Student: A phenylalanine on one target helix lies among several binder side chains. The target is a PH domain-containing protein from Holdemanella, possibly just one domain of it.

Target sequence: MDVVHILEERDVIDINVIAKNTYYFSINNNLSGFITERNTIKYFEYLVAILEPGESIYLPFIDTPGSCYYATQYRIIKCSKKHFGFKFKEWKWNQIKTVNYLKRGFTGTLTLYTVYVEVKIQVCSYKAKFVCNRLNETKKIAK

Starting minibinder: MSKYELLKKPLTDEDIEEIKKELSDFEREFLDFVIKAAKGNKNGKKIIRAIIGIILLVQEVKKQ

Computed backbone of the complex, before any changes:
């Protein structure tokens, strides 16, 4: 018989409460275009599990289809909802030469210029410049 | 030293207090909540560290 229930009791603090409060903190402080309540709550537990010790989130953002991205000092992490579960993808900063953006109407396109391919991310156009600048700033910090 | 340089290394209690010095009352209350809520969680240190990054981002967005 497994002791899984006992271990869950040891993790008394509900990470979803932390995630919900993080969402409310963010929208009350001008980050409403960078996260959603659903994505913050659903992805936060999974995200915390895959972060390295000492890894910090420097920028969360979302693309227009609703995937969440998290720039850290080591990488850009993409979390996507699957029909059952979540898909995880990463680009380490040493794989990314630079990030550019282009605005076209309501949509901005971020382009990650990696050593292998160009990765295009569709974001709301009003966010494109800020996200692009922040990603390049994060890359500089990530040496 | 920029605030992000502090995030390149493991955070001590001293580092957290240094970060708190530059937070607004609202930001500090939020960080205090997260520290308290994460106590005892097996991923508590990672949770606190992830949240500090978001708080620093909020400060940058407010400047703009």
């Amino acid at each position: 018989m497994d002791v899984v229930h006992i271990l869950e009791e040891r993790d008394v603090i509900d990470i979803n409460v932390i995630a919900k409060n993080t969402y409310y903190f963010s929208i009350n402080n001008n980050l409403s275009g960078f996260i959603t309540e659903r994505n913050t709550i659903k992805y936060f537990e999974y995200l915390v599990a895959i972060l390295e010790p000492g890894e910090s989130i420097y920028l969360p953002f979302i693309d227009t289809p609703g995937s969440c991205y998290y720039a850290t000092q080591y990488r850009i992490i993409k979390c996507s909802k699957k029909h059952f579960g979540f898909k995880f993808k990463e680009w380490k900063w040493n794989q990314i030469k630079t990030v550019n953006y282009l605005k076209r109407g309501f949509t901005g396109t971020l382009t990650l210029y990696t050593v292998y391919v160009e990765v295009k991310i569709q974001v709301c156009s009003y966010k494109a410049k800020f996200v692009c600048n922040r990603l390049n700033e994060t890359k500089k910090i990530a040496k | 030293m920029s605030k992000y340089e502090l995030l390149k290394k493991p955070l001590t209690d001293e580092d957290i207090e240094e970060i708190k010095k530059e937070l607004s009352d609202f930001e500090r209350e939020f960080l205090d909540f997260v520290i308290k809520a994460a106590k005892g969680n097996k991923n508590g240190k990672k949770i606190i560290r992830a949240i500090i990054g978001i708080i620093l981002l909020v400060q940058e967005v407010k400047k703009q």

What kind of evidence do we have?

Tutor: Every structure and outcome here is a computed prediction, with nothing measured at the bench. Each trial alters the template, meaning the best design so far.

Student: Binder Ile54, in helix 4, rests against target Ile57. What does p.Ile54Asn do?

Tutor: Predicted binding is far weaker, and the template stays. The variant cannot be placed reliably, so its contacts are unknown. A polar amide probably suits this hydrophobic spot poorly.

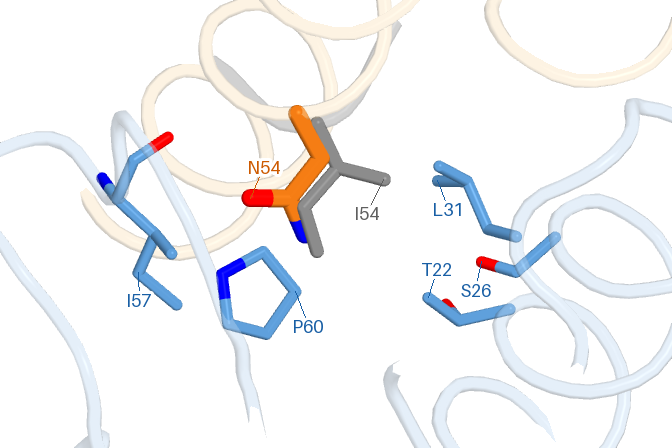
Replacement p.Ile54Asn is overlaid on the template's pose, with the old side chain gray, the new one orange, and target residues including Leu31 and Ile57 blue. The close-ups each come from a single predicted structure, whose polar contacts are dashed; the text goes by what most predictions agree on, which may be fewer bonds.

Student: And p.Ile47Leu? In that same helix, Ile47 touches target Ile15, Ile18, Phe44 and Val48.

Tutor: It is a poorer predicted binder. Leucine loses target Ile15, and binder Ile54 loses target Ile57. Moving the side chain's branch point may disturb how the helix sits.

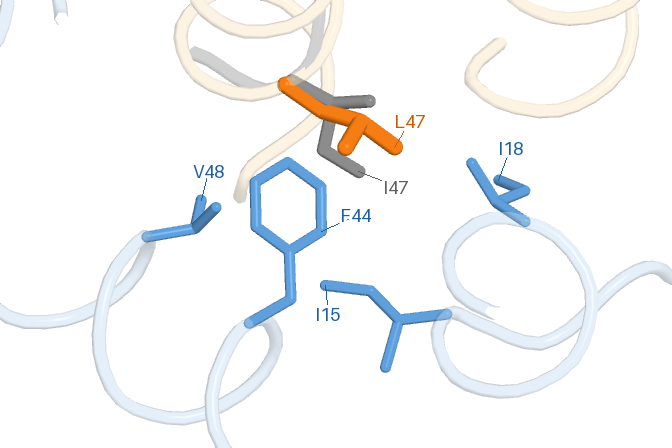
Replacement p.Ile47Leu is shown with target Ile15, Ile18, Phe44 and Val48.

Student: In binder helix 3, Phe33 meets target Ile18 and Asn21. How does p.Phe33Leu fare?

Tutor: Predicted affinity decreases. Leucine keeps target Asn21 but loses Ile18, perhaps because it lacks the ring's reach.

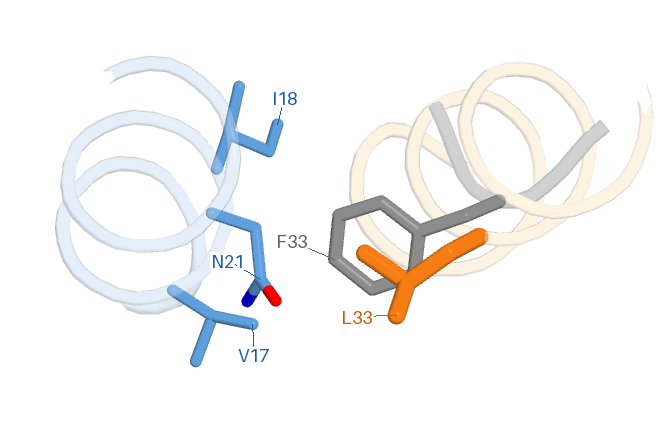
Replacement p.Phe33Leu appears beside target Val17, Ile18 and Asn21.

Student: What about p.Phe33Lys, replacing that same ring by target Ile18 and Asn21?

Tutor: It is inferior by the score, so Phe33 stays. No dependable pose emerges. Lysine, like leucine, may be a poor substitute for a broad aromatic surface.

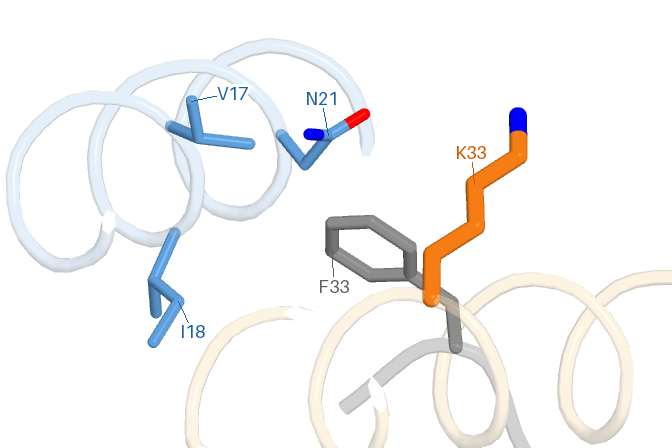
Replacement p.Phe33Lys appears beside target Val17, Ile18 and Asn21.

Student: Binder Ala50, in helix 4, touches target Ile57. What follows from p.Ala50Asp?

Tutor: Predicted affinity decreases sharply, and alanine is kept. The binder's placement becomes uncertain, plausibly because burying a carboxylate beside hydrophobic residues is costly.

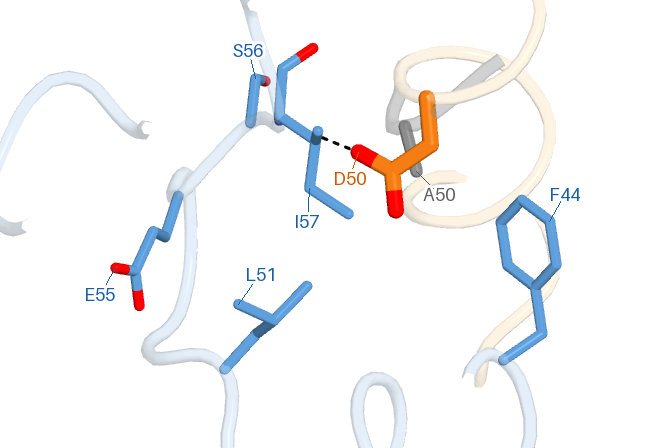
Replacement p.Ala50Asp is drawn with target residues including Phe44, Leu51 and Ile57.

Student: Binder Phe30, in helix 3, lies against target Asn21, Thr22 and that phenylalanine, Phe25. What happens with p.Phe30Ile?

Tutor: It is a far poorer predicted binder and is dropped. There is no trustworthy pose to inspect, but a shorter, branched side chain probably cannot cover the same surface.

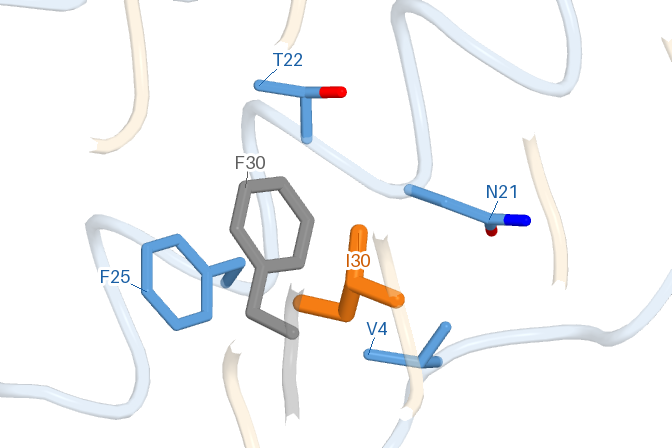
Replacement p.Phe30Ile is shown with target Val4, Asn21, Thr22 and Phe25.

Student: In binder helix 1, Lys8 touches target Ile141 and hydrogen bonds to its backbone. Does p.Lys8Glu matter?

Tutor: Predicted binding is about the same, and Lys8 stays. Glutamate meets target Lys143 instead, so one contact may compensate for another.

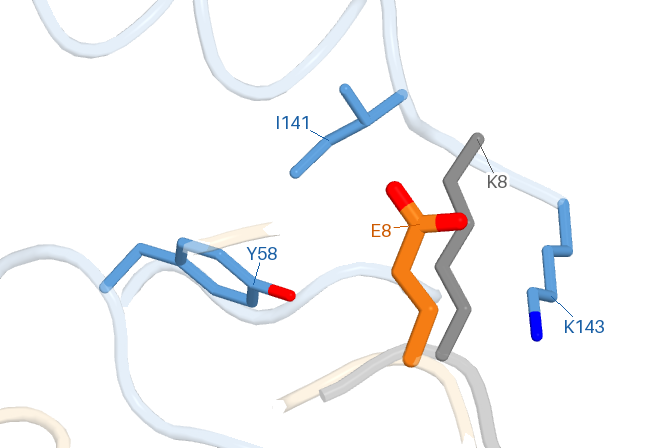
Replacement p.Lys8Glu appears with target Tyr58, Ile141 and Lys143.

Student: Binder Phe26, in helix 3, leans on target Phe25 and Asn29. What about p.Phe26Asn?

Tutor: Predicted binding is stronger, and this becomes the template. Asparagine still touches target Phe25 and now hydrogen bonds to Asn29. Pairing amides may suit this spot better than a ring, though contacts also shift elsewhere.

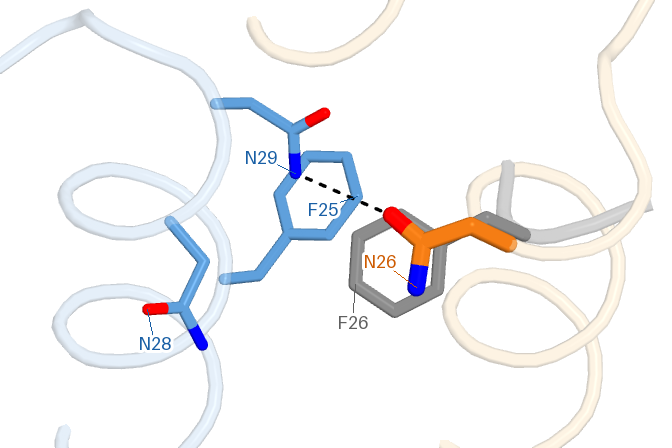
Replacement p.Phe26Asn is drawn beside target Phe25, Asn28 and Asn29.

Student: From binder helix 4, Arg49 reaches a target loop, touching Gly54 and hydrogen bonding to its backbone and to Ser56. How does p.Arg49Gln compare?

Tutor: It is superior by the score and is carried forward. Glutamine preserves those bonds and also rests against target Ser56, while binder Pro10 meets target Gly54. A shorter, neutral side chain may let the loop fit more closely.

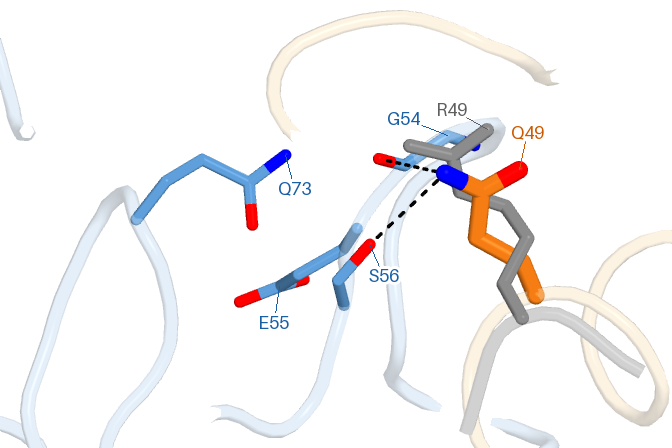
Replacement p.Arg49Gln is shown with target Gly54, Glu55, Ser56 and Gln73.

Student: Binder Asp32, in helix 3, has no consistent target contact. What does p.Asp32Asn do?

Tutor: Predicted affinity is essentially unchanged, so the template stands. Asparagine finds no lasting partner either, which likely explains it.

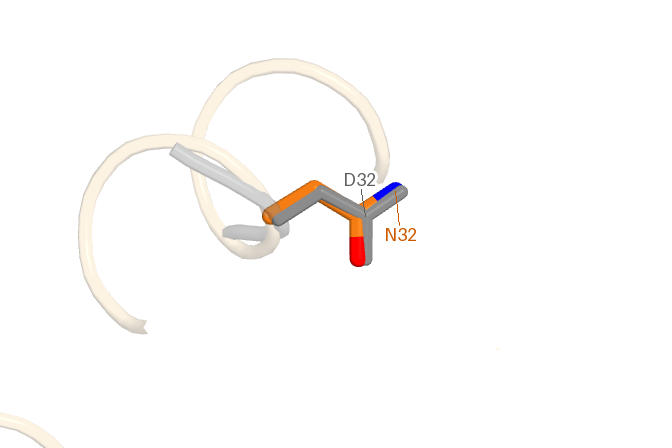
Replacement p.Asp32Asn has no target residue near enough to draw.

Student: And p.Asn43Ser, where a binder loop touches target Val48?

Tutor: It is roughly level by the score and is not adopted. Serine only grazes target Val48, suggesting that this contact contributes little.

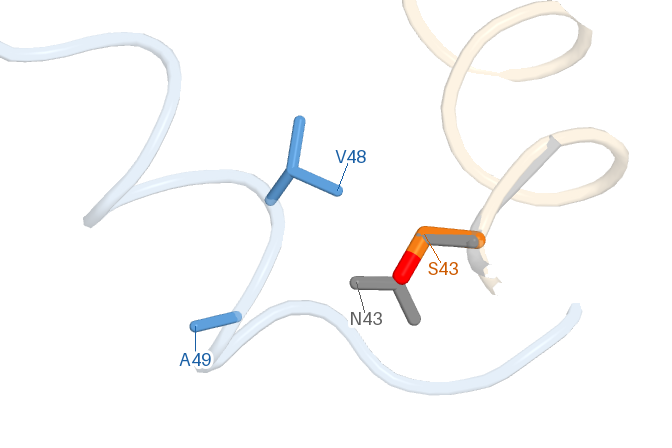
Replacement p.Asn43Ser appears beside target Val48 and Ala49.

Student: Binder Glu27, in helix 3, lies against target Phe25. What comes of p.Glu27Gly?

Tutor: Predicted binding hardly changes, and Glu27 remains. Glycine gives up most of that contact, while helix 4 gains backbone hydrogen bonds with target Ser56 and Ile57. The loss may be minor or offset.

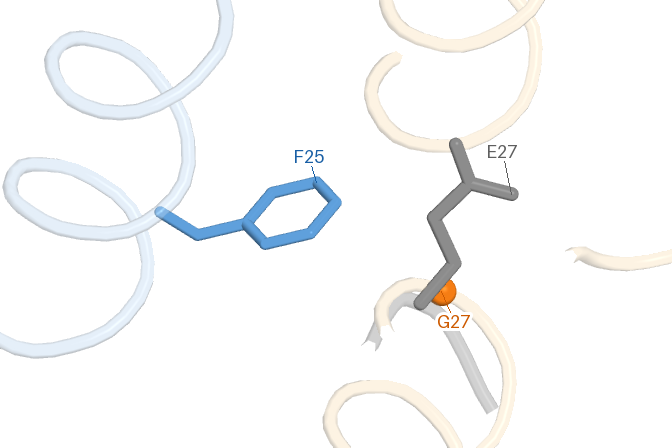
Replacement p.Glu27Gly is drawn with target Phe25.

Student: Binder Ile47 currently touches target Ile15, Ile18 and Val48. How about p.Ile47Val?

Tutor: It is a comparable predicted binder, and Ile47 stays. Valine keeps those partners. Like isoleucine, it branches at the beta carbon, which may be why it is tolerated where leucine, in an earlier template, is not.

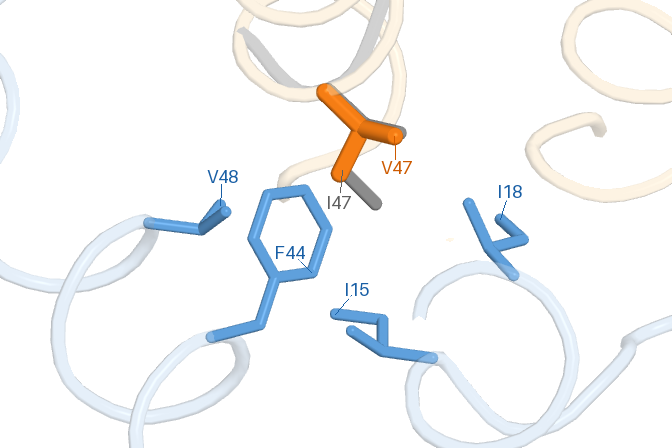
Replacement p.Ile47Val is shown with target Ile15, Ile18, Phe44 and Val48.

Student: Binder Ala50 still rests on target Ile57. What does p.Ala50His do?

Tutor: Predicted affinity holds about steady, leaving the template as it is. Histidine touches target Phe44 as well as Ile57. There seems to be room here, so aspartate's problem is more likely charge than size.

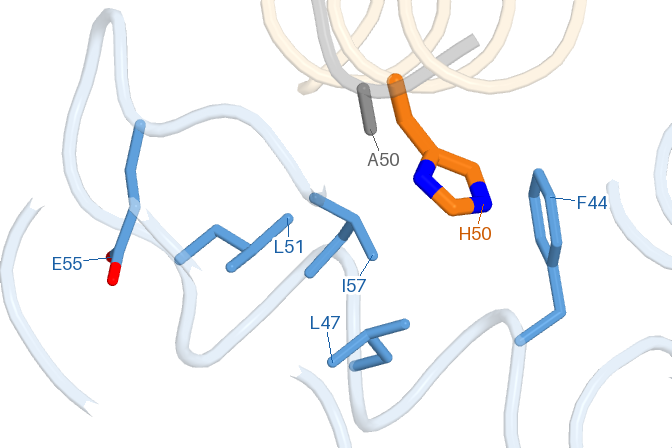
Replacement p.Ala50His appears with target residues including Phe44, Leu51 and Ile57.

Student: In binder helix 1, Tyr4 contacts target Tyr58, Arg134 and Ile141, and its backbone hydrogen bonds to Tyr58. What happens with p.Tyr4Gly?

Tutor: Predicted affinity increases, making this the template. Only the backbone bond survives, and binder Leu57 also loses target Pro60. The contacts do not explain the gain.

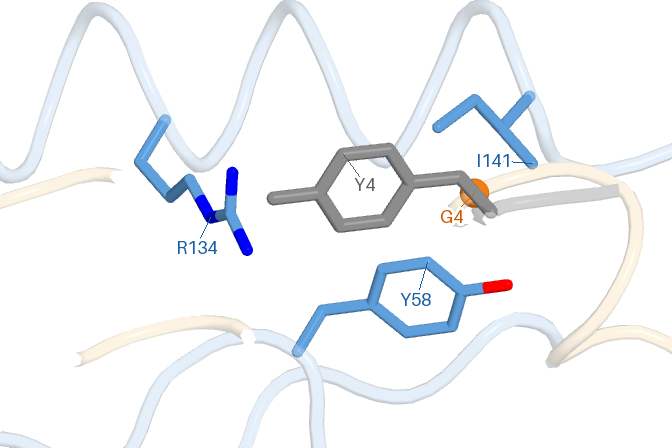
Replacement p.Tyr4Gly is drawn with target Tyr58, Arg134 and Ile141.

Student: Binder Gln49 touches and hydrogen bonds to target Gly54 and Ser56. What about p.Gln49Arg?

Tutor: Predicted binding is weaker, so Gln49 stays. Arginine adds contact with target Glu55 but loses the bond to Gly54's backbone, and binder Pro10 parts from that glycine. This again suggests that glutamine fits the loop better.

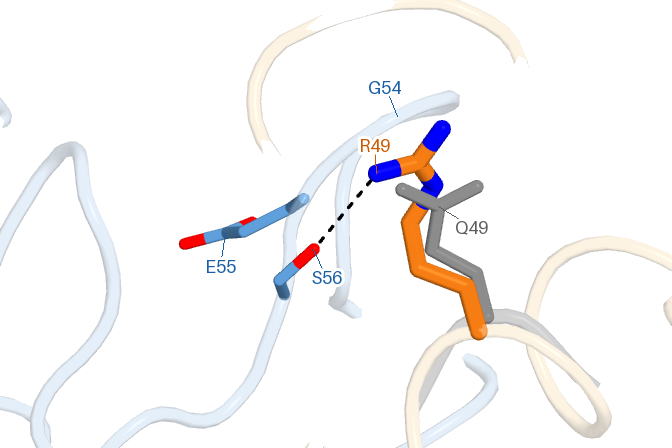
Replacement p.Gln49Arg is shown beside target Gly54, Glu55 and Ser56.

Student: Binder Ile55, in helix 4, touches target Phe25. How does p.Ile55Val fare?

Tutor: It is inferior by the score and is set aside. Valine still reaches that ring, but binder Gly4 and Leu7 lose their backbone bonds to target Tyr58 and Ser56, respectively. The smaller side chain may shift how the binder sits.

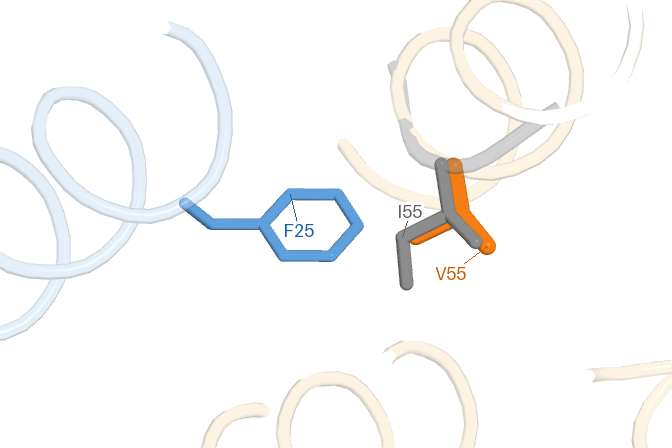
Replacement p.Ile55Val appears with target Phe25.

Student: Which design is best overall?

Tutor: The one carrying p.Tyr4Gly, p.Phe26Asn and p.Arg49Gln. It is a far better predicted binder than the start, with a confidently modelled interface.

Final sequence: MSKGELLKKPLTDEDIEEIKKELSDNEREFLDFVIKAAKGNKNGKKIIQAIIGIILLVQEVKKQ

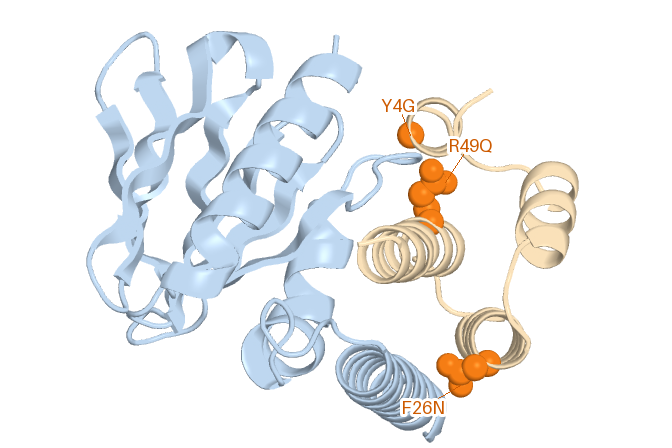
The final complex shows the target pale blue and the binder pale orange, with orange spheres marking side chains that differ from the start.

Student: What does this target want from a binder?

Tutor: The predictions favor a hydrophobic face on binder helices 3 and 4. That means aromatic Phe30 and Phe33 along the target helix bearing Asn21 and Phe25, isoleucine at 55 against that Phe25, and isoleucine or valine at 47 near target Ile15. Binder position 54 seems to need a nonpolar side chain, although it has no steady contact in the final model.

Beside that face, they favor neutral amides: binder Asn26 for target Asn29, and binder Gln49 for target Gly54 and Ser56. Glycine is preferred over tyrosine at binder position 4, while positions 8, 27, 32 and 43 tolerate the replacements tried, and 50 accepts alanine or histidine.

They disfavor aspartate at 50, asparagine at 54 and isoleucine at 30 most strongly, followed by leucine or lysine at 33, leucine at 47, arginine at 49 and valine at 55.